Substitutions in a nanobody directed at Shewanella sulfur carrier protein ThiS

Target, ThiS: MSVSNESALIALHVNDSRHQVPQGTTLSELLAILAVDSDSVALVSNGQVIPKSQWQNIACEPNAHIELFGAVAGG

Starting nanobody, numbered sequentially along the chain: QVQLVESGGGLVQPGGSLRLSCVDSRSISSYPQHNWYRQAPGKERELVAALYVGDITGYADSVKGRFTISRDNAKNTVYLQMRDLKPEDTAVYYCNLGGGLYPLPGPWGQGTQVTVSS

Predicted starting complex, target first:
């Protein structure tokens, strides 16, 4: 019997909001979860700019402070 | 109009099991995240289980290992299988569709009551 894809929720901040995501969620998956257009933002994690080319390779850390800049609400 | 209907709650003894269902007549496959929340009297609503894109799941520590979220896209249904229920699991359980940088403000359905009592 296969083991379910079970992950503990971790908490982190995105801008002014606290969010919960599964452990192991990448930055690119986080943006999908948040319904943010990845082409419209720059991402800073714990004070460090993370290039878009690395977002799929970096997992969110518990208690991270992520800032998204340039998010376009109206397009 | 609320498009989500929760069901499957009831009165159960400690150690028992229930399976909750959440049916969305419109389509659940169009949302990036499916959630189960619960709210006990006098407490804030808390996220207990979430199902994300790619069938990735996450659970609150208080229910991990006892609850399992799943979905059946053919039936537009998300399930919460609850095992080894404890009195502290007593709450109204709500499903919700969501995700998003700024959580959508609802709607919440009526929920389904789960009562764990000897």
């Amino acid at each position: 019997m296969s083991v379910s894809n079970e992950s503990a929720l971790i908490a982190l901040h995105v801008n002014d909001s606290r969010h919960q995501v599964p452990q192991g969620t990448t930055l690119s998956e986080l943006l999908a979860i948040l319904a943010v257009d990845s082409d419209s933002v720059a991402l800073v994690s714990n004070g460090q700019v993370i290039p878009k080319s690395q977002w799929q390779n970096i997992a969110c850390e518990p208690n991270a402070h992520i800032e998204l800049f340039g998010a376009v609400a109206g397009g | 109009q609320v498009q989500l209907v929760e069901s499957g709650g009831g009165l159960v003894q400690p150690g028992g099991s229930l399976r909750l269902s959440c049916v969305d007549s419109r389509s659940i496959s169009s949302y990036p995240q499916h959630n189960w929340y619960r709210q006990a009297p006098g407490k804030e609503r808390e996220l207990v289980a979430a199902l994300y894109v790619g069938d990735i799941t996450g659970y609150a520590d208080s229910v991990k290992g006892r609850f399992t979220i799943s979905r059946d896209n053919a039936k537009n249904t998300v399930y919460l299988q609850m095992r080894d229920l404890k009195p502290e699991d007593t709450a109204v359980y709500y499903c919700n569709l969501g995700g998003g940088l700024y959580p959508l403000p609802g709607p919440w359905g009526q929920g389904t009551q789960v009562t764990v009592s000897s």

All structures and effects described here were computed, and none was measured in a laboratory.

(1) Alanine in place of Gly100, in the binder's CDR3, was predicted to be damaging. Neither the starting design nor the variant was placed reliably on the target, so the cost of the added methyl group could not be traced to a contact.

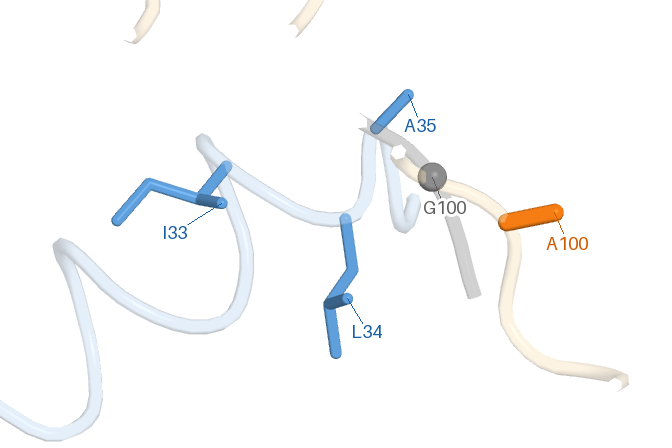
Alanine in place of Gly100 near target Ile33, Leu34 and Ala35, with the old side chain gray, the new one orange and target residues blue, as in all close-ups. Dashes in these pictures mark polar contacts in a single prediction; the description keeps to bonds found in a majority of the models.

(2) Methionine in place of Leu101, also in CDR3, was predicted to be tolerated. Its flexible, nonpolar side chain lay against target Val14, Asn15, Leu34, Val36 and Leu68, and its backbone hydrogen-bonded to target His19. This mostly hydrophobic setting suited methionine but brought no advantage, and the starting design remained the incumbent.

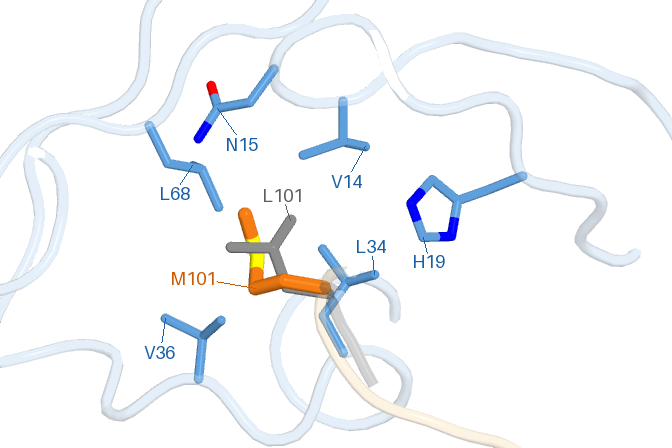
Methionine in place of Leu101, with target Val14, His19, Leu34 and Val36.

(3) With glutamate in place of Asp55, in CDR2, predicted affinity was essentially unchanged. The substitution lengthened the side chain while preserving its negative charge. The binding arrangement remained uncertain, and the variant was not kept.

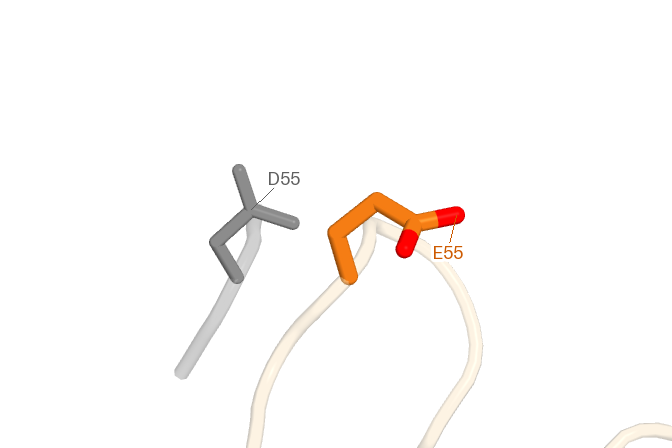
Glutamate in place of Asp55, with no target residue close enough to draw.

(4) Leucine in place of Gly99, in CDR3, weakened the modelled interaction. Neither design gave dependable contacts. Added bulk or reduced backbone freedom may have disturbed the loop.

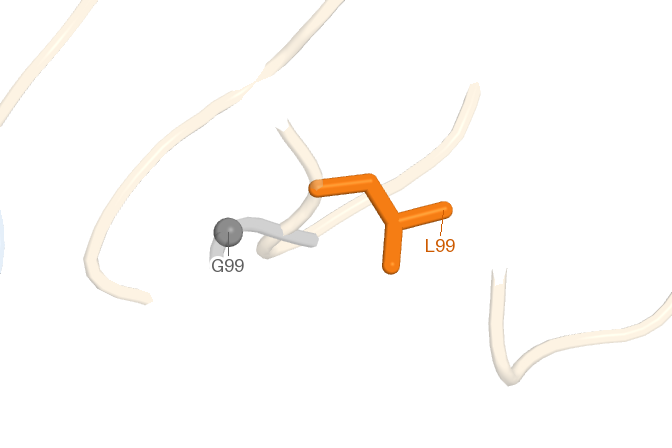
Leucine in place of Gly99, with the old binder overlaid on the new pose and no target residue in range.

(5) This variant combined proline in place of Asp55, phenylalanine in place of Gly58 and aspartate in place of Tyr59, all in CDR2, with arginine in place of Gly100. Predicted affinity fell. Two glycines acquired large side chains and the charges were rearranged, but no reliable complex emerged and no single substitution could be blamed.

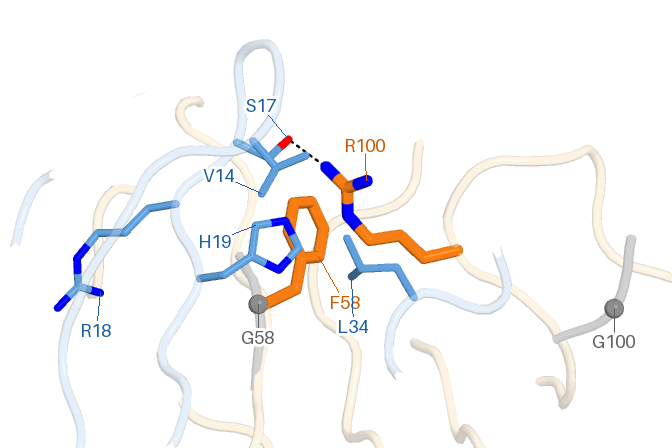
Phenylalanine in place of Gly58 and arginine in place of Gly100, with target Val14, His19 and Leu34 and the old binder overlaid on the new pose.

(6) Isoleucine in place of Gln33 (CDR1), tryptophan in place of both Thr57 and Tyr59 (CDR2), and glutamine in place of Tyr102 (CDR3) were together computed to be unfavorable. The two large rings offered more surface for packing, yet the binder still had no settled position, leaving the decline unexplained.

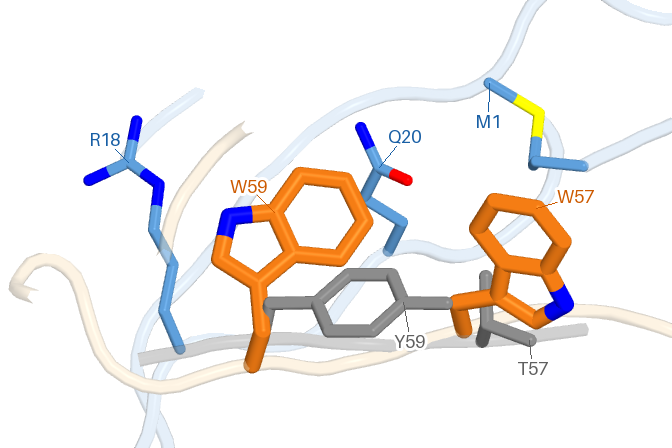
Tryptophan in place of Thr57 and Tyr59, with target Met1, Arg18 and Gln20 and the old binder overlaid on the new pose.

(7) Serine in place of Leu101 was predicted to weaken binding. The variant's contacts were uncertain, but the earlier tolerance of methionine suggested that this position needed a sizeable nonpolar side chain, which small, polar serine could not supply.

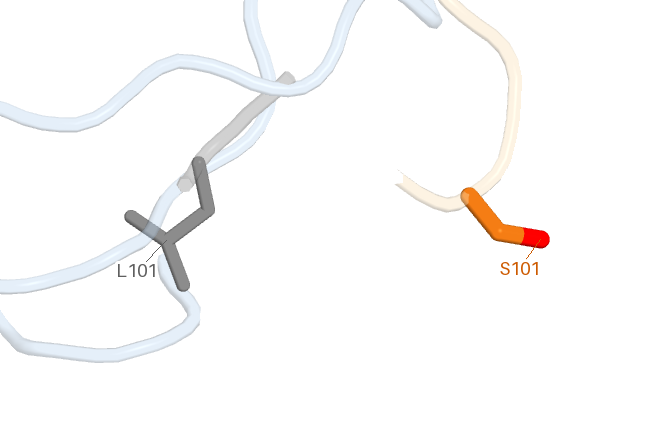
Serine in place of Leu101, with the old binder overlaid on the new pose and no target residue in range.

(8) With leucine in place of Ile56, in CDR2, the modelled interaction became stronger, and the variant became the incumbent. The previously ill-defined complex now had a discernible arrangement, with binder Leu56 resting against Glu29 in a target helix. The two residues are isomers, so the gain probably came from shape: leucine branches one carbon farther from the backbone.

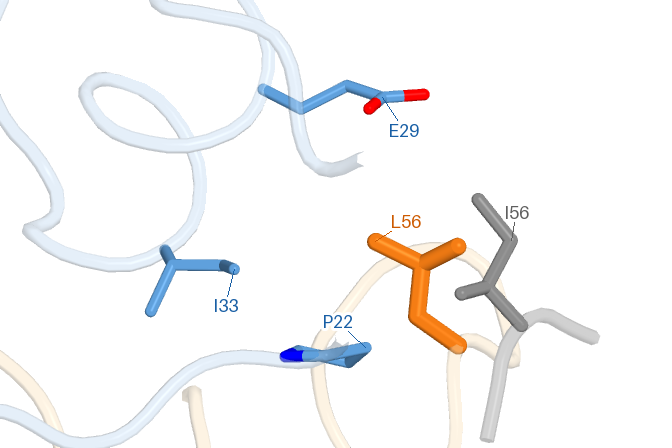
Leucine in place of Ile56, with target Pro22, Glu29 and Ile33.

(9) Phenylalanine in place of both Tyr52 and Leu56 (CDR2), leucine in place of Gly100 and serine in place of Pro103 (CDR3) together caused a large fall in predicted affinity. In the incumbent, binder Tyr52 packed against target Leu9, Val21, Pro22 and Ile33 and hydrogen-bonded to the backbone of target Gln20. Binder Gly100 formed a backbone-to-backbone hydrogen bond with target Ile33, while binder Leu56 and Pro103 met target Glu29 and His19, respectively. The variant had no reliable pose. Removing the tyrosine hydroxyl or crowding the glycine site could have contributed, but the effects were not separated.

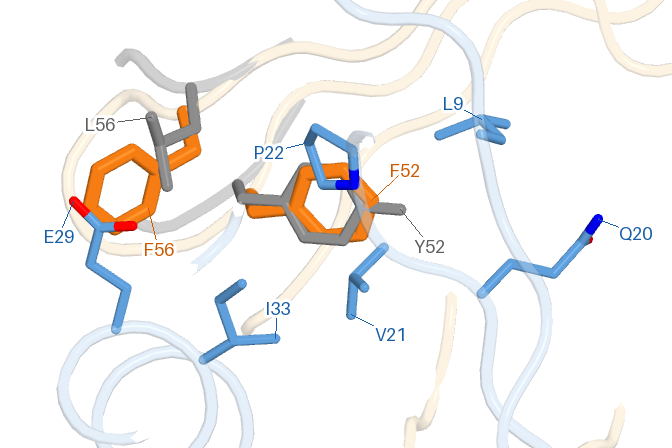
Phenylalanine in place of Tyr52 and Leu56, with target Leu9, Gln20, Pro22, Glu29 and Ile33.

(10) Methionine in place of Leu101, now on the Leu56 background, was computed to be neutral and was not kept. Leucine contacted target Val14 and Val36, with backbone hydrogen bonds to target His19 and Leu34. Methionine added packing against target Asn15, Leu34 and Leu68 but lost the bond to Leu34, changes that may have offset each other.

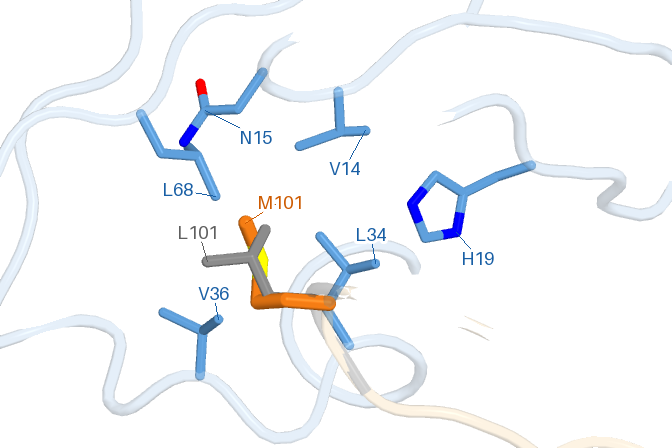
Methionine in place of Leu101, with target Val14, Asn15, His19, Leu34 and Leu68.

(11) Leucine in place of Gly58, in CDR2, was predicted to be severely damaging. The glycine only grazed target Ser7, Leu9 and Pro22, yet the complex lost its definition when it was replaced. The backbone probably passed too close to the target here to leave room for a bulky side chain.

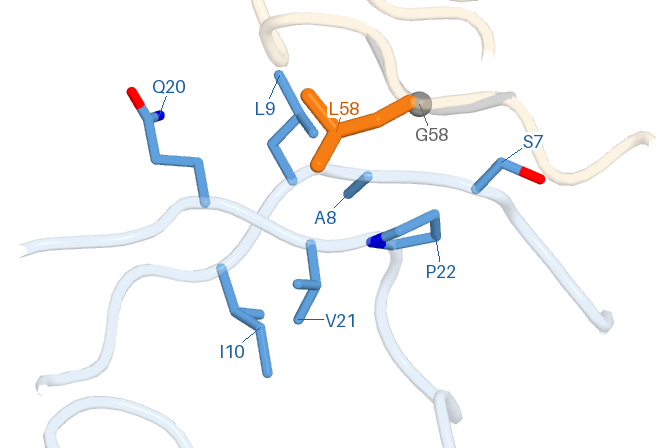
Leucine in place of Gly58, with target Ser7, Leu9 and Pro22 and the variant overlaid on the earlier design's pose.

(12) Asparagine in place of Gly99 lowered predicted affinity. The glycine made only glancing contact with target Ile33, and the variant could not be placed with confidence. As polar asparagine and nonpolar leucine had both been unfavorable, glycine's small size or flexibility seemed to matter more than polarity.

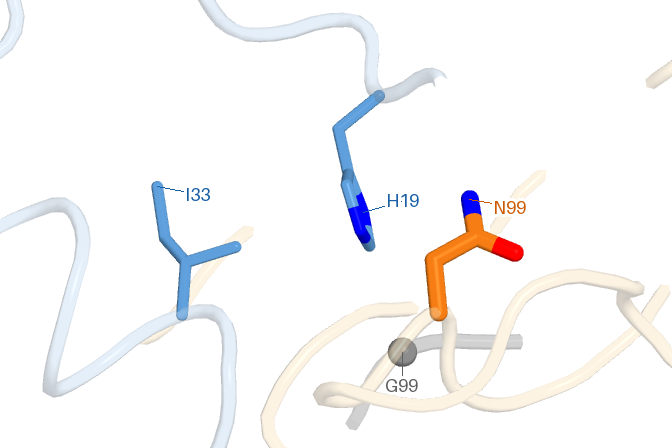
Asparagine in place of Gly99, with target His19 and Ile33.

(13) Leucine in place of Gly54, in CDR2, was predicted to be advantageous and was carried forward. The glycine had made no persistent contact, whereas the leucine packed against target Glu29, as binder Leu56 did. Although glutamate ends in a charge, its methylene groups offer nonpolar surface, which the second leucine may have helped to cover.

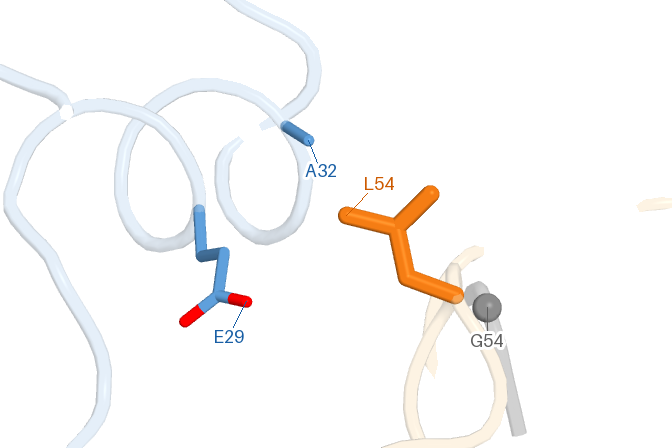
Leucine in place of Gly54, with target Glu29 and Ala32.

(14) Methionine in place of Leu101, with Leu54 now present, left the modelled interaction about as strong as before. Packing spread from target Val14 to include Asn15, Leu34, Val36 and Leu68. The backbone hydrogen bond to target His19 survived, while that to Leu34 did not. Wider contact again brought no net gain, and the incumbent stood.

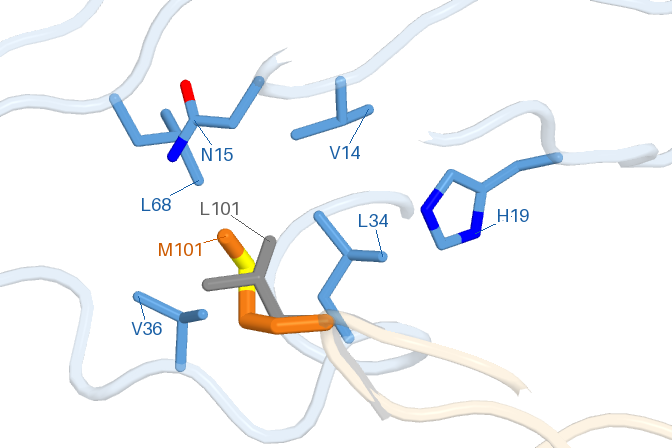
Methionine in place of Leu101, with target Val14, His19, Leu34, Val36 and Leu68.

(15) Arginine in place of Thr57 (CDR2) was combined with methionine in place of Leu101, serine in place of Leu104 and glycine in place of Pro105 (CDR3). The set was predicted to strengthen binding and became the incumbent, although the contacts did not explain why. Binder Arg57, like the threonine, merely brushed target Ser7 and Pro22, and positions 104 and 105 had no lasting contact before or after. Binder Met101 packed against target Val14 and Leu34 without leucine's two backbone hydrogen bonds, and binder Lys64 lost contact with target Glu6. Methionine alone had been neutral, so the gain presumably involved the other substitutions, perhaps through loop conformation.

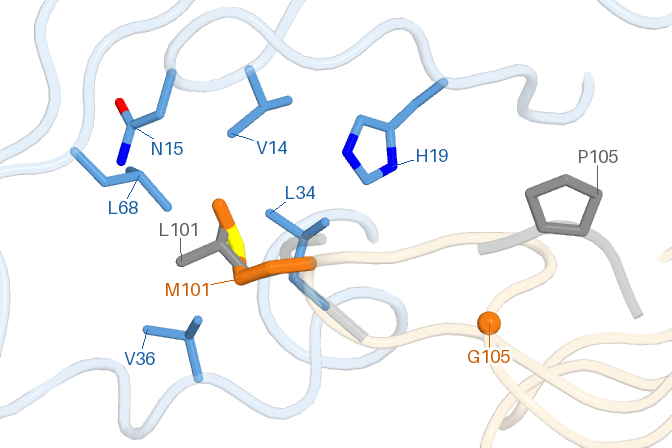
Methionine in place of Leu101 and glycine in place of Pro105, with target Val14, His19 and Leu34.

(16) Serine in place of Val53, in CDR2, was computed to be unfavorable and was discarded. Valine packed against Ala32 and Ile33 of the target helix, which serine scarcely reached. Binder Leu54 and Leu56 gained contacts with target Ala32 and Ile33, respectively, but these apparently did not make up for the lost hydrophobic fit.

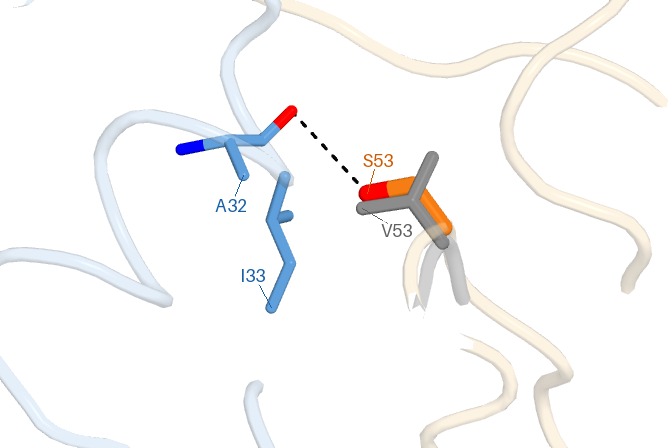
Serine in place of Val53, with target Ala32 and Ile33.

(17) With tyrosine in place of Leu56, the modelled interaction grew weaker. Tyrosine retained the packing on target Glu29, added a hydrogen bond to it and reached target Asn5. However, binder Leu54 lost its own contact with Glu29, suggesting that the ring displaced a useful neighbor. The incumbent was retained.

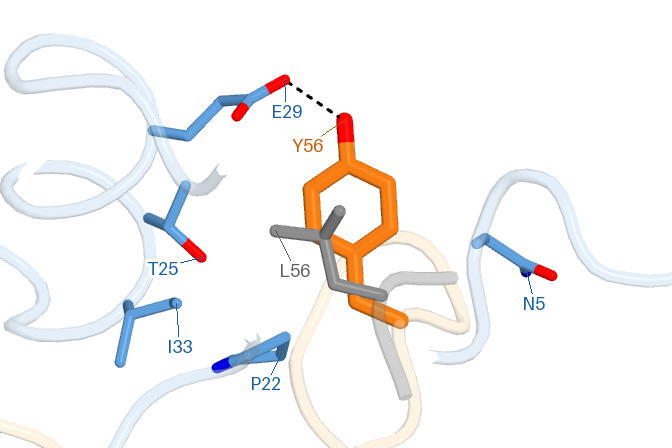
Tyrosine in place of Leu56, with target Asn5 and Glu29.

(18) Isoleucine in place of Leu56, a return to the starting residue, was predicted to weaken binding. It touched target Val3 and Pro22 as well as Glu29, but binder Leu54 again lost contact with Glu29. Because leucine had also outperformed isoleucine before Leu54 was introduced, its own shape probably mattered in addition to its fit beside that neighbor.

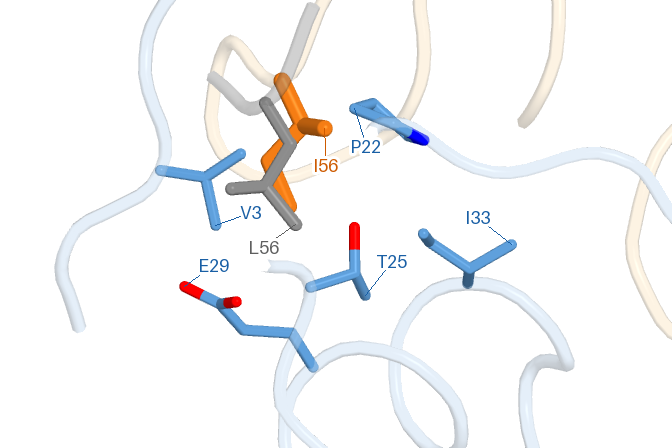
Isoleucine in place of Leu56, with target Val3, Pro22 and Glu29.

Variant 15 was the best design overall, carrying Leu54, Leu56, Arg57, Met101, Ser104 and Gly105. Its predicted binding was far stronger than that of the starting design, and its interface was modelled with moderate confidence.

Final nanobody: QVQLVESGGGLVQPGGSLRLSCVDSRSISSYPQHNWYRQAPGKERELVAALYVLDLRGYADSVKGRFTISRDNAKNTVYLQMRDLKPEDTAVYYCNLGGGMYPSGGPWGQGTQVTVSS

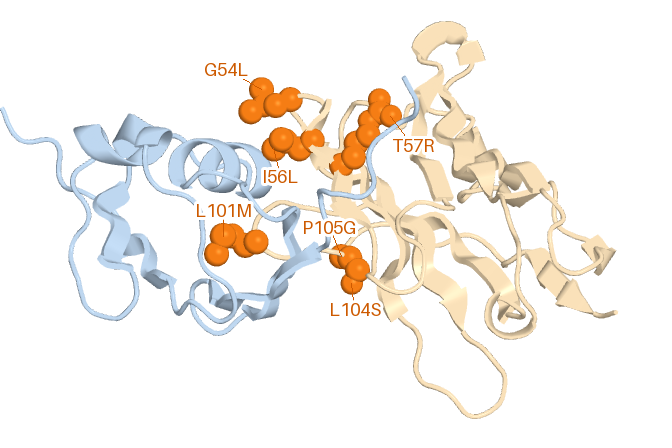
The final complex, with the target pale blue, the binder pale orange and side chains that differ from the start as orange spheres.

The predictions favored a largely hydrophobic interface supported by hydrogen bonds to the target backbone. In CDR2, Tyr52 lay against target Leu9, Val21, Pro22 and Ile33 and bonded to the backbone of target Gln20, while the backbone of Tyr59 paired with those of target Ser7 and Leu9. Framework Leu47 covered target Leu9 and Gln20, and CDR3 Pro103 met target His19. None of these four binder residues was varied alone. The target helix favored nonpolar valine at binder position 53, against Ala32 and Ile33, and leucines at 54 and 56, against Glu29. Binder position 101 accepted leucine or methionine against target Val14 and Leu34.

The predictions also favored keeping binder glycines 58, 99 and 100, the last of which bonded to the backbone of target Ile33. They argued against serine at 53 or 101, and against tyrosine or isoleucine at 56, even though those two touched more of the target.